# Mutating a helical minibinder against a Hydra AP-5 subunit

The target was the AP-5 complex subunit sigma-1-like protein of Hydra vulgaris: MVLVFIVHALFCNEASNRGSTLKYWEAYAPLTKNIDDNCRNIEHENLVSIINRVNSEYSFRRDVANNKELIDQGTETGIFRLKNSLIPNVHSVLWKSSNGYAFVFVMVAGENITSAVDILGLIVKYSLSIFNMAENQDSQLLQYPEKMVALLHVFLPAGQLLFLNHRLIKQLERDLNKILSDKK

The starting binder had 65 residues: SEKEELEEFLEDIGEEFLDFQEEVQEEIKKADEEEAEELEEEFEEIKNEVIEIFVEIEKIVEELD

This is the structural model for those sequences.
């Protein structure tokens, strides 16, 4: 099960641009077992911590690639374990970068990583197409978050990872196209 | 295999380095401006050494493919 999905900018270096880093998020379950008024601040701190770690991993991978003098698309994929004294279970964080954005799954321990990589890849692909996302170009995502809700409803229903095959992927693509056409 | 062992080594060192980076960032927040600059310089030296290790080992891994 995916607990949280996040879309954020990868290299927001202006500290005055508060909120401009986080572009979208969806929680399917809380990261902690006990939710109260103090847990809202803890959940926000957890999101910030996850975003910061993804940015650090991305930056490090790009530094290694640049030192190897690689000419590539600058896309990166990574996974790390979320360790926090306020989160008793170890969660896996899977992330993928594209066009200056990171797309992040926070998942329960022992989740199917292969299915998660495949689903995240499709969500990135359709996010870039639906919202015409490019570096510093996310206005359509901010204006039309209901299209992201539709995308996640099709490919990540209630945070559940599906076992994909070619037939299912084609069916999900048709379902998405139908929903988005009806909303036009 | 040698490839799998090297890849696991890179993952372990990468995780340890990024954990260290977070610790350094916390120390920088507590430090005054002069101490923060010294910590950043020392960190950058360590980071460059770790990057060099990654570059060398990744080249070896690519040759094993």
């Amino acid at each position: 099960m995916v607990l949280v999905f996040i879309v954020h900018a990868l290299f927001c270096n202006e500290a005055s641009n508060r909120g401009s880093t986080l572009k979208y998020w969806e929680a399917y379950a809380p990261l902690t077992k006990n939710i109260d008024d103090n847990c809202r601040n803890i959940e926000h701190e957890n999101l910030v911590s996850i975003i910061n770690r993804v940015n650090s991993e991305y930056s490090f991978r790009r530094d290694v690639a640049n030192n190897k003098e690689l000419i590539d698309q600058g896309t990166e994929t990574g996974i790390f374990r979320l360790k926090n004294s306020l989160i008793p279970n170890v969660h896996s964080v899977l992330w993928k970068s594209s066009n200056g954005y990171a797309f992040v799954f926070v998942m329960v321990a022992g989740e199917n990583i292969t299915s998660a990589v495949d689903i995240l890849g499709l969500i990135v692909k359709y996010s870039l197409s639906i919202f015409n996302m490019a570096e510093n170009q996310d206005s359509q995502l901010l204006q039309y978050p209901e299209k992201m809700v539709a995308l996640l409803h099709v490919f990540l229903p209630a945070g559940q990872l599906l076992f994909l095959n070619h037939r299912l992927i084609k069916q999900l693509e048709r379902d998405l196209n139908k929903i988005l056409s009806d909303k036009k | 295999s040698e490839k799998e062992e090297l890849e696991e080594f890179l993952e372990d060192i990468g995780e340890e380095f990024l954990d260290f980076q977070e610790e350094v960032q916390e120390e920088i927040k507590k430090a005054d401006e002069e101490e923060a600059e010294e910590l950043e310089e020392e960190f950058e030296e360590i980071k460059n050494e770790v990057i060099e290790i990654f570059v060398e080992i990744e080249k070896i891994v690519e040759e094993l493919d």

The site was a helical stretch of the target from N52 to K68, where hydrophobic F60 and V64 lay among polar and charged residues. The binder's first helix placed F17 on target F60 and L18 on target S56 and E57. Its second helix packed V50, I51 and F54 around target F60, and salt bridges flanked this core.

All structures and outcomes here were computed, and none was tested in the laboratory. Each mutant was compared with the incumbent, the best design up to that point.

## 1. F17W and D19W

With F17W and D19W, the modelled interaction got weaker. Binder F17 had rested on target F60, and D19 had formed a salt bridge with target R53. Tryptophan added bulk at both positions and removed a charge at one, but the mutant could not be placed reliably, leaving the cause open.

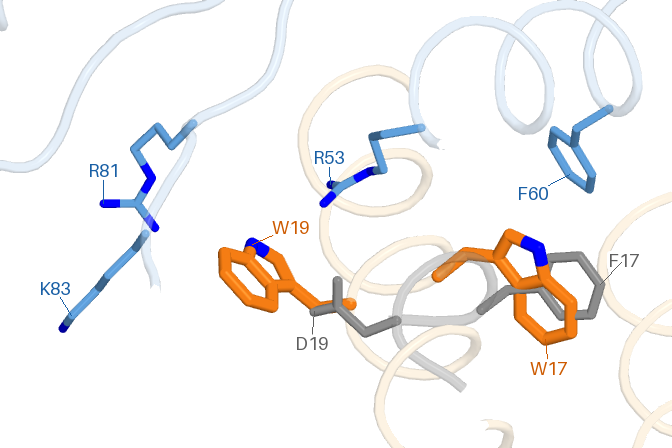
F17W and D19W near target R53, F60, R81 and K83, with old side chains gray, new ones orange and target residues blue. Each close-up shows one of several predicted models, with close polar atoms joined by dashes; the text follows the consensus of the predictions, so the two can differ.

## 2. E22Y, I51M and F54V

E22Y, I51M and F54V together weakened the modelled interaction. Binder E22 had paired with target R53, while I51 and F54 had covered target F60 and V64. No dependable pose emerged. The lost charge, the more flexible methionine or the smaller valine could each have contributed.

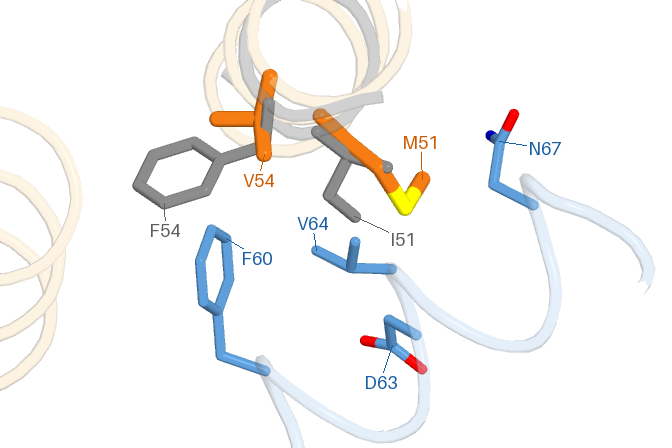
I51M and F54V beside target F60, D63, V64 and N67.

## 3. E22N and V50G

The pair E22N and V50G gave a weaker modelled interaction, with an uncertain binding position. Asparagine could not replace the binder's salt bridge to target R53. Glycine removed a side chain that had touched target F60, and it also tends to destabilize helices.

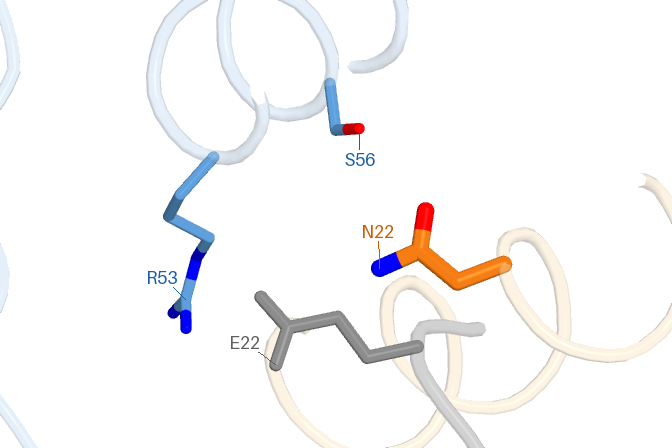
E22N beside target R53 and S56.

## 4. L18F

L18F made the modelled interaction much stronger, and this mutant became the incumbent. The binder's leucine had packed on target S56 and E57; phenylalanine kept both and also reached R53 and F60. The broad ring probably filled this surface better, outweighing the loss of binder E22's salt bridge to target R53.

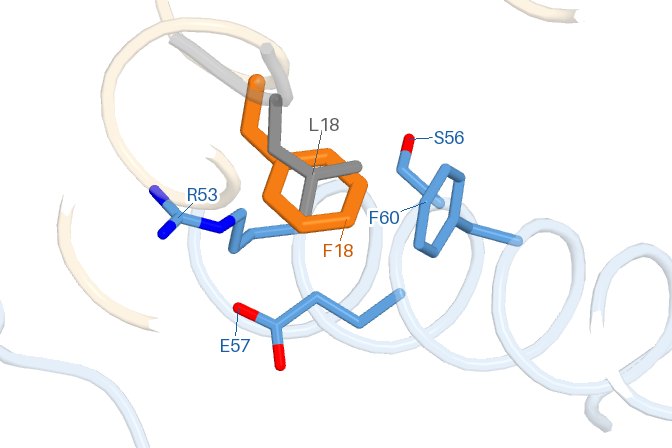
L18F among target R53, S56, E57 and F60.

## 5. F18L and F54Y

When F18L was combined with F54Y, the modelled interaction got weaker. Binder L18 and V50 both lost touch with target F60, although E22 regained its salt bridge. Binder Y54 covered target F60 and V64 as before. Undoing the previous gain could account for the result, so the effect of the added hydroxyl remained unclear.

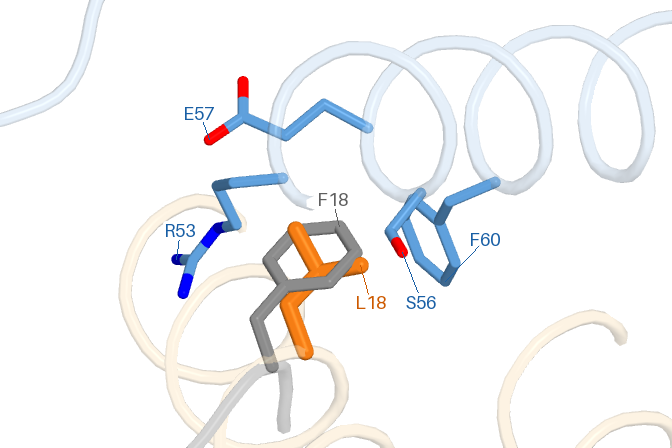
F18L among target R53, S56, E57 and F60.

## 6. F18M and I51V

A much weaker modelled interaction followed F18M and I51V. Both binder positions kept all their target partners, and E22 again paired with target R53, so the contacts did not explain the drop. A flexible methionine or a shorter valine may have fitted the same neighbours less snugly.

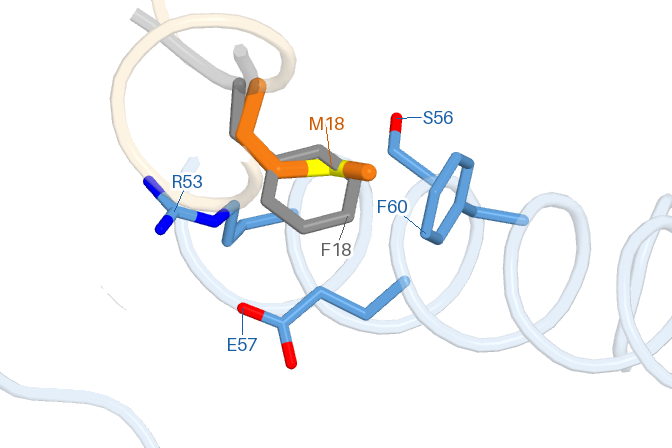
F18M among target R53, S56, E57 and F60.

## 7. I51V and V55F

I51V with V55F left the modelled interaction far weaker. Binder V51 no longer reached target N67, and position 55 traded target V64 for N67 while keeping K68. Poorer coverage of hydrophobic V64 was one possible cause. I51V had now appeared in two large setbacks, though never alone.

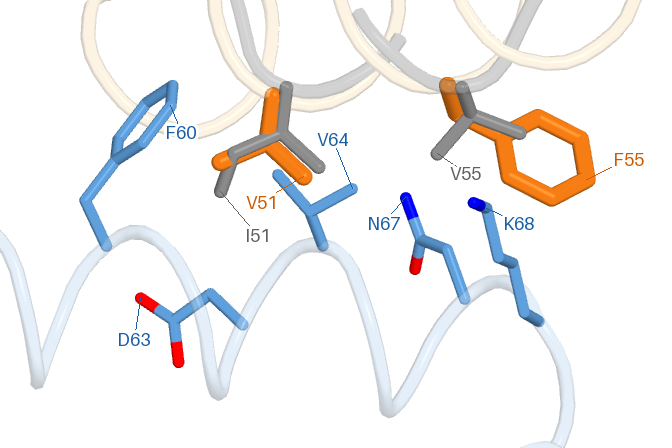
I51V and V55F against target F60, D63, V64, N67 and K68.

## 8. E58D

The modelled interaction weakened with E58D. In the incumbent, binder E58 formed salt bridges with target R61 and K68. Aspartate, one carbon shorter, engaged only K68, suggesting that an acid here needed the longer reach to serve both.

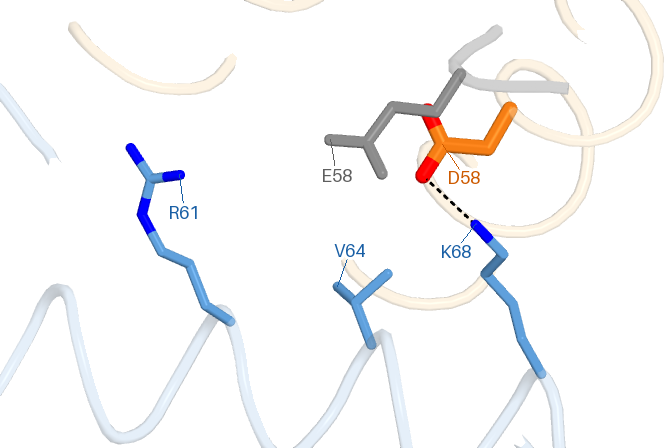
E58D near target R61, V64 and K68.

## 9. Q21T and V55K

Q21T and V55K sharply weakened the modelled interaction. Binder position 21 lost its faint contact with target S56. Binder K55 still touched target V64 but left K68, whose salt bridges to binder E58 and E62 also vanished. The new positive charge may have repelled K68, though the threonine's share could not be separated.

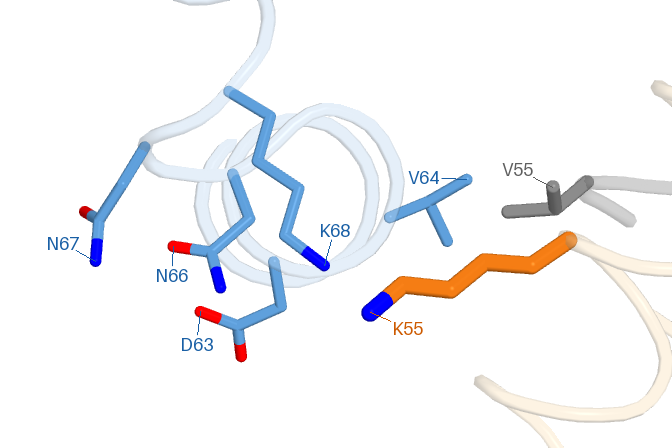
V55K near target D63, V64, N66, N67 and K68.

## 10. G14Y, E58L and E63A

Together, G14Y, E58L and E63A strengthened the modelled interaction, and all three were carried forward. Binder G14 had made no lasting contact, whereas tyrosine hydrogen-bonded to target E57 and R61 and packed on E57 and F60. Binder Q21 also gained a hydrogen bond to target S56.

Binder L58 gave up the glutamate's salt bridges and only grazed target V64 and K68, so those bridges were not indispensable. Binder position 63 stayed out of the interface. The tyrosine was the likeliest source of the gain, but it was not tested alone.

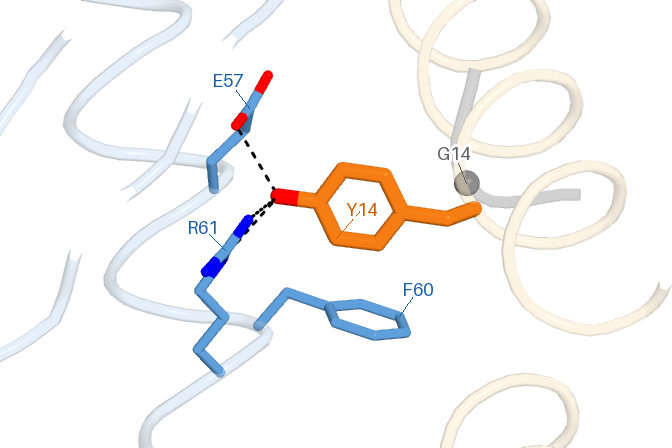
G14Y beside target E57, F60 and R61.

## 11. Q21Y and E45K

With Q21Y and E45K, the modelled interaction got stronger, making this the new incumbent. Binder Y21 exchanged the hydrogen bond to target S56 for one to the backbone of N52, and laid its ring on R53 and S56. Binder position 45 had no steady contact before or after. That pointed toward the tyrosine, although an indirect effect of the charge reversal remained possible.

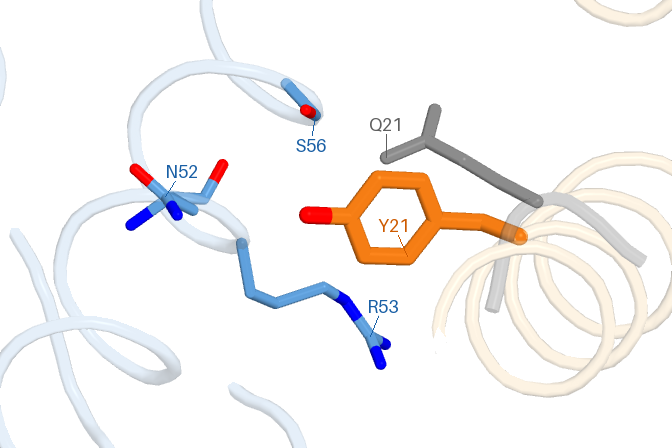
Q21Y beside target N52, R53 and S56.

## 12. K47I

K47I alone made the modelled interaction much weaker, and no trustworthy pose remained. Binder K47 had hydrogen-bonded to target S59 and formed a salt bridge with D63. Isoleucine could do neither, suggesting that this polar patch needed a charged partner.

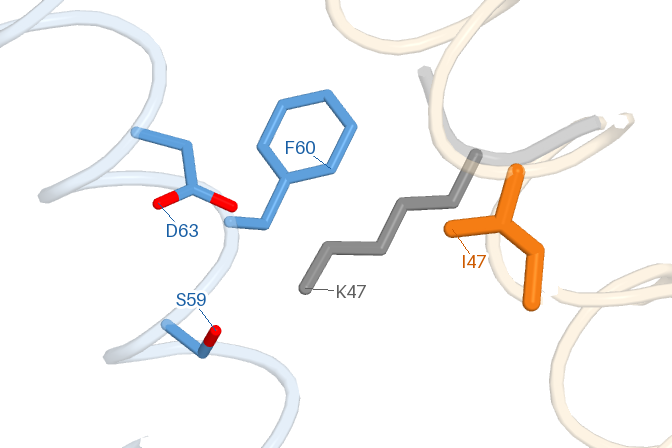
K47I, laid onto the earlier design's pose, near target S59, F60 and D63.

## 13. F18H and D32S

After F18H and D32S, the modelled interaction was far weaker and the binder's placement unreliable. Binder D32 lay in a loop without steady target contact, while F18 had packed on target R53, S56, E57 and F60. The smaller, more polar histidine was therefore the main suspect, though a loop effect could not be excluded.

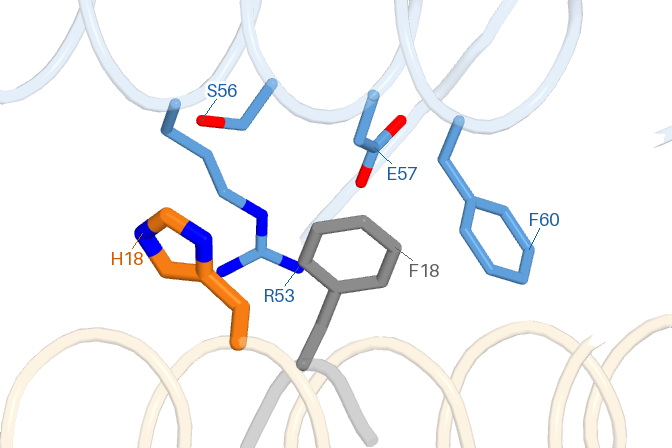
F18H among target R53, S56, E57 and F60.

## 14. Y14H and L58E

Y14H and L58E produced a weaker modelled interaction. Binder H14 kept the hydrogen bond to target E57 and the packing on F60, but lost R61 entirely and no longer packed on E57. Binder E58 recovered a salt bridge to target K68. The decline despite that bridge supported the idea that tyrosine's size and reach mattered.

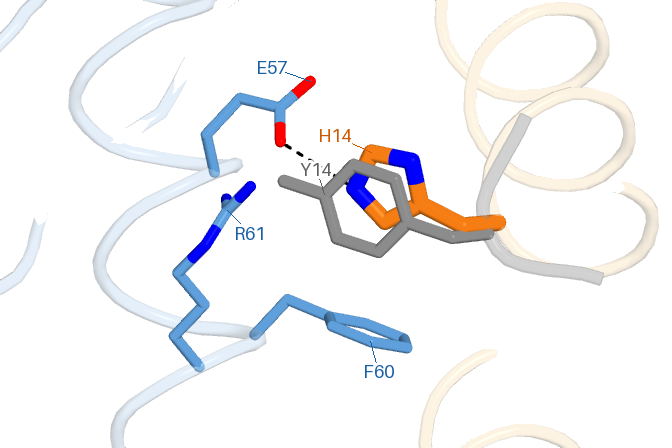
Y14H beside target E57, F60 and R61.

## 15. F18L and F54Y

On this incumbent, F18L and F54Y greatly weakened the modelled interaction. Binder L18 again lost target F60, while Y54 kept its partners. Binder Y21 also came off target R53, hinting that F18 had helped position the neighbouring ring. New contacts from binder I51 and V55 to target N67 and K68, respectively, did not compensate.

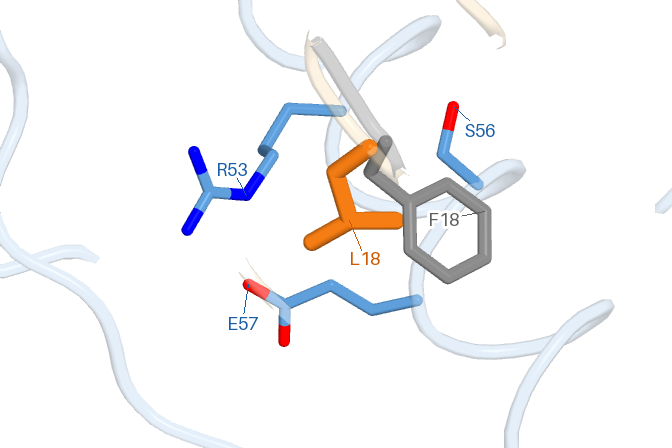
F18L, with the old binder laid onto the new pose, near target R53, S56 and E57.

## The resulting design

The best design was mutant 11, carrying G14Y, L18F, Q21Y, E45K, E58L and E63A: SEKEELEEFLEDIYEEFFDFYEEVQEEIKKADEEEAEELEEEFEKIKNEVIEIFVEILKIVEALD

Its modelled interaction was much stronger than the starting binder's, and its interface was predicted with confidence.

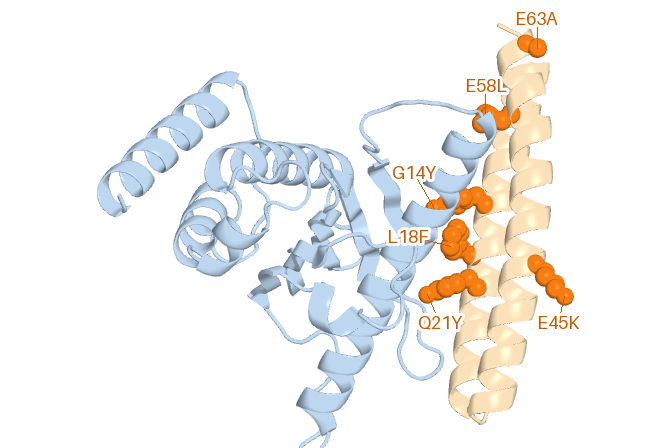
The whole final complex, with the target pale blue, the binder pale orange and side chains that differ from the start as orange spheres.

## What this target wants

The predictions favored a row of aromatic rings on the binder's first helix. Phenylalanine at 18, the clearest single gain, spanned target R53 to F60. Tyrosines at 14 and 21 combined packing with hydrogen bonds on either side.

They also favored keeping hydrophobic binder F17, V50, I51, F54 and V55 around target F60 and V64, with lysine at 47 facing target S59 and D63. Binder E22 and E62 supplied outer salt bridges to target R53 and K68.

The clearest changes to avoid were isoleucine at binder position 47 and shortening the acid at 58. Evidence from combined mutations also argued against smaller or more flexible residues at 18, histidine at 14, valine at 51, and lysine or phenylalanine at 55.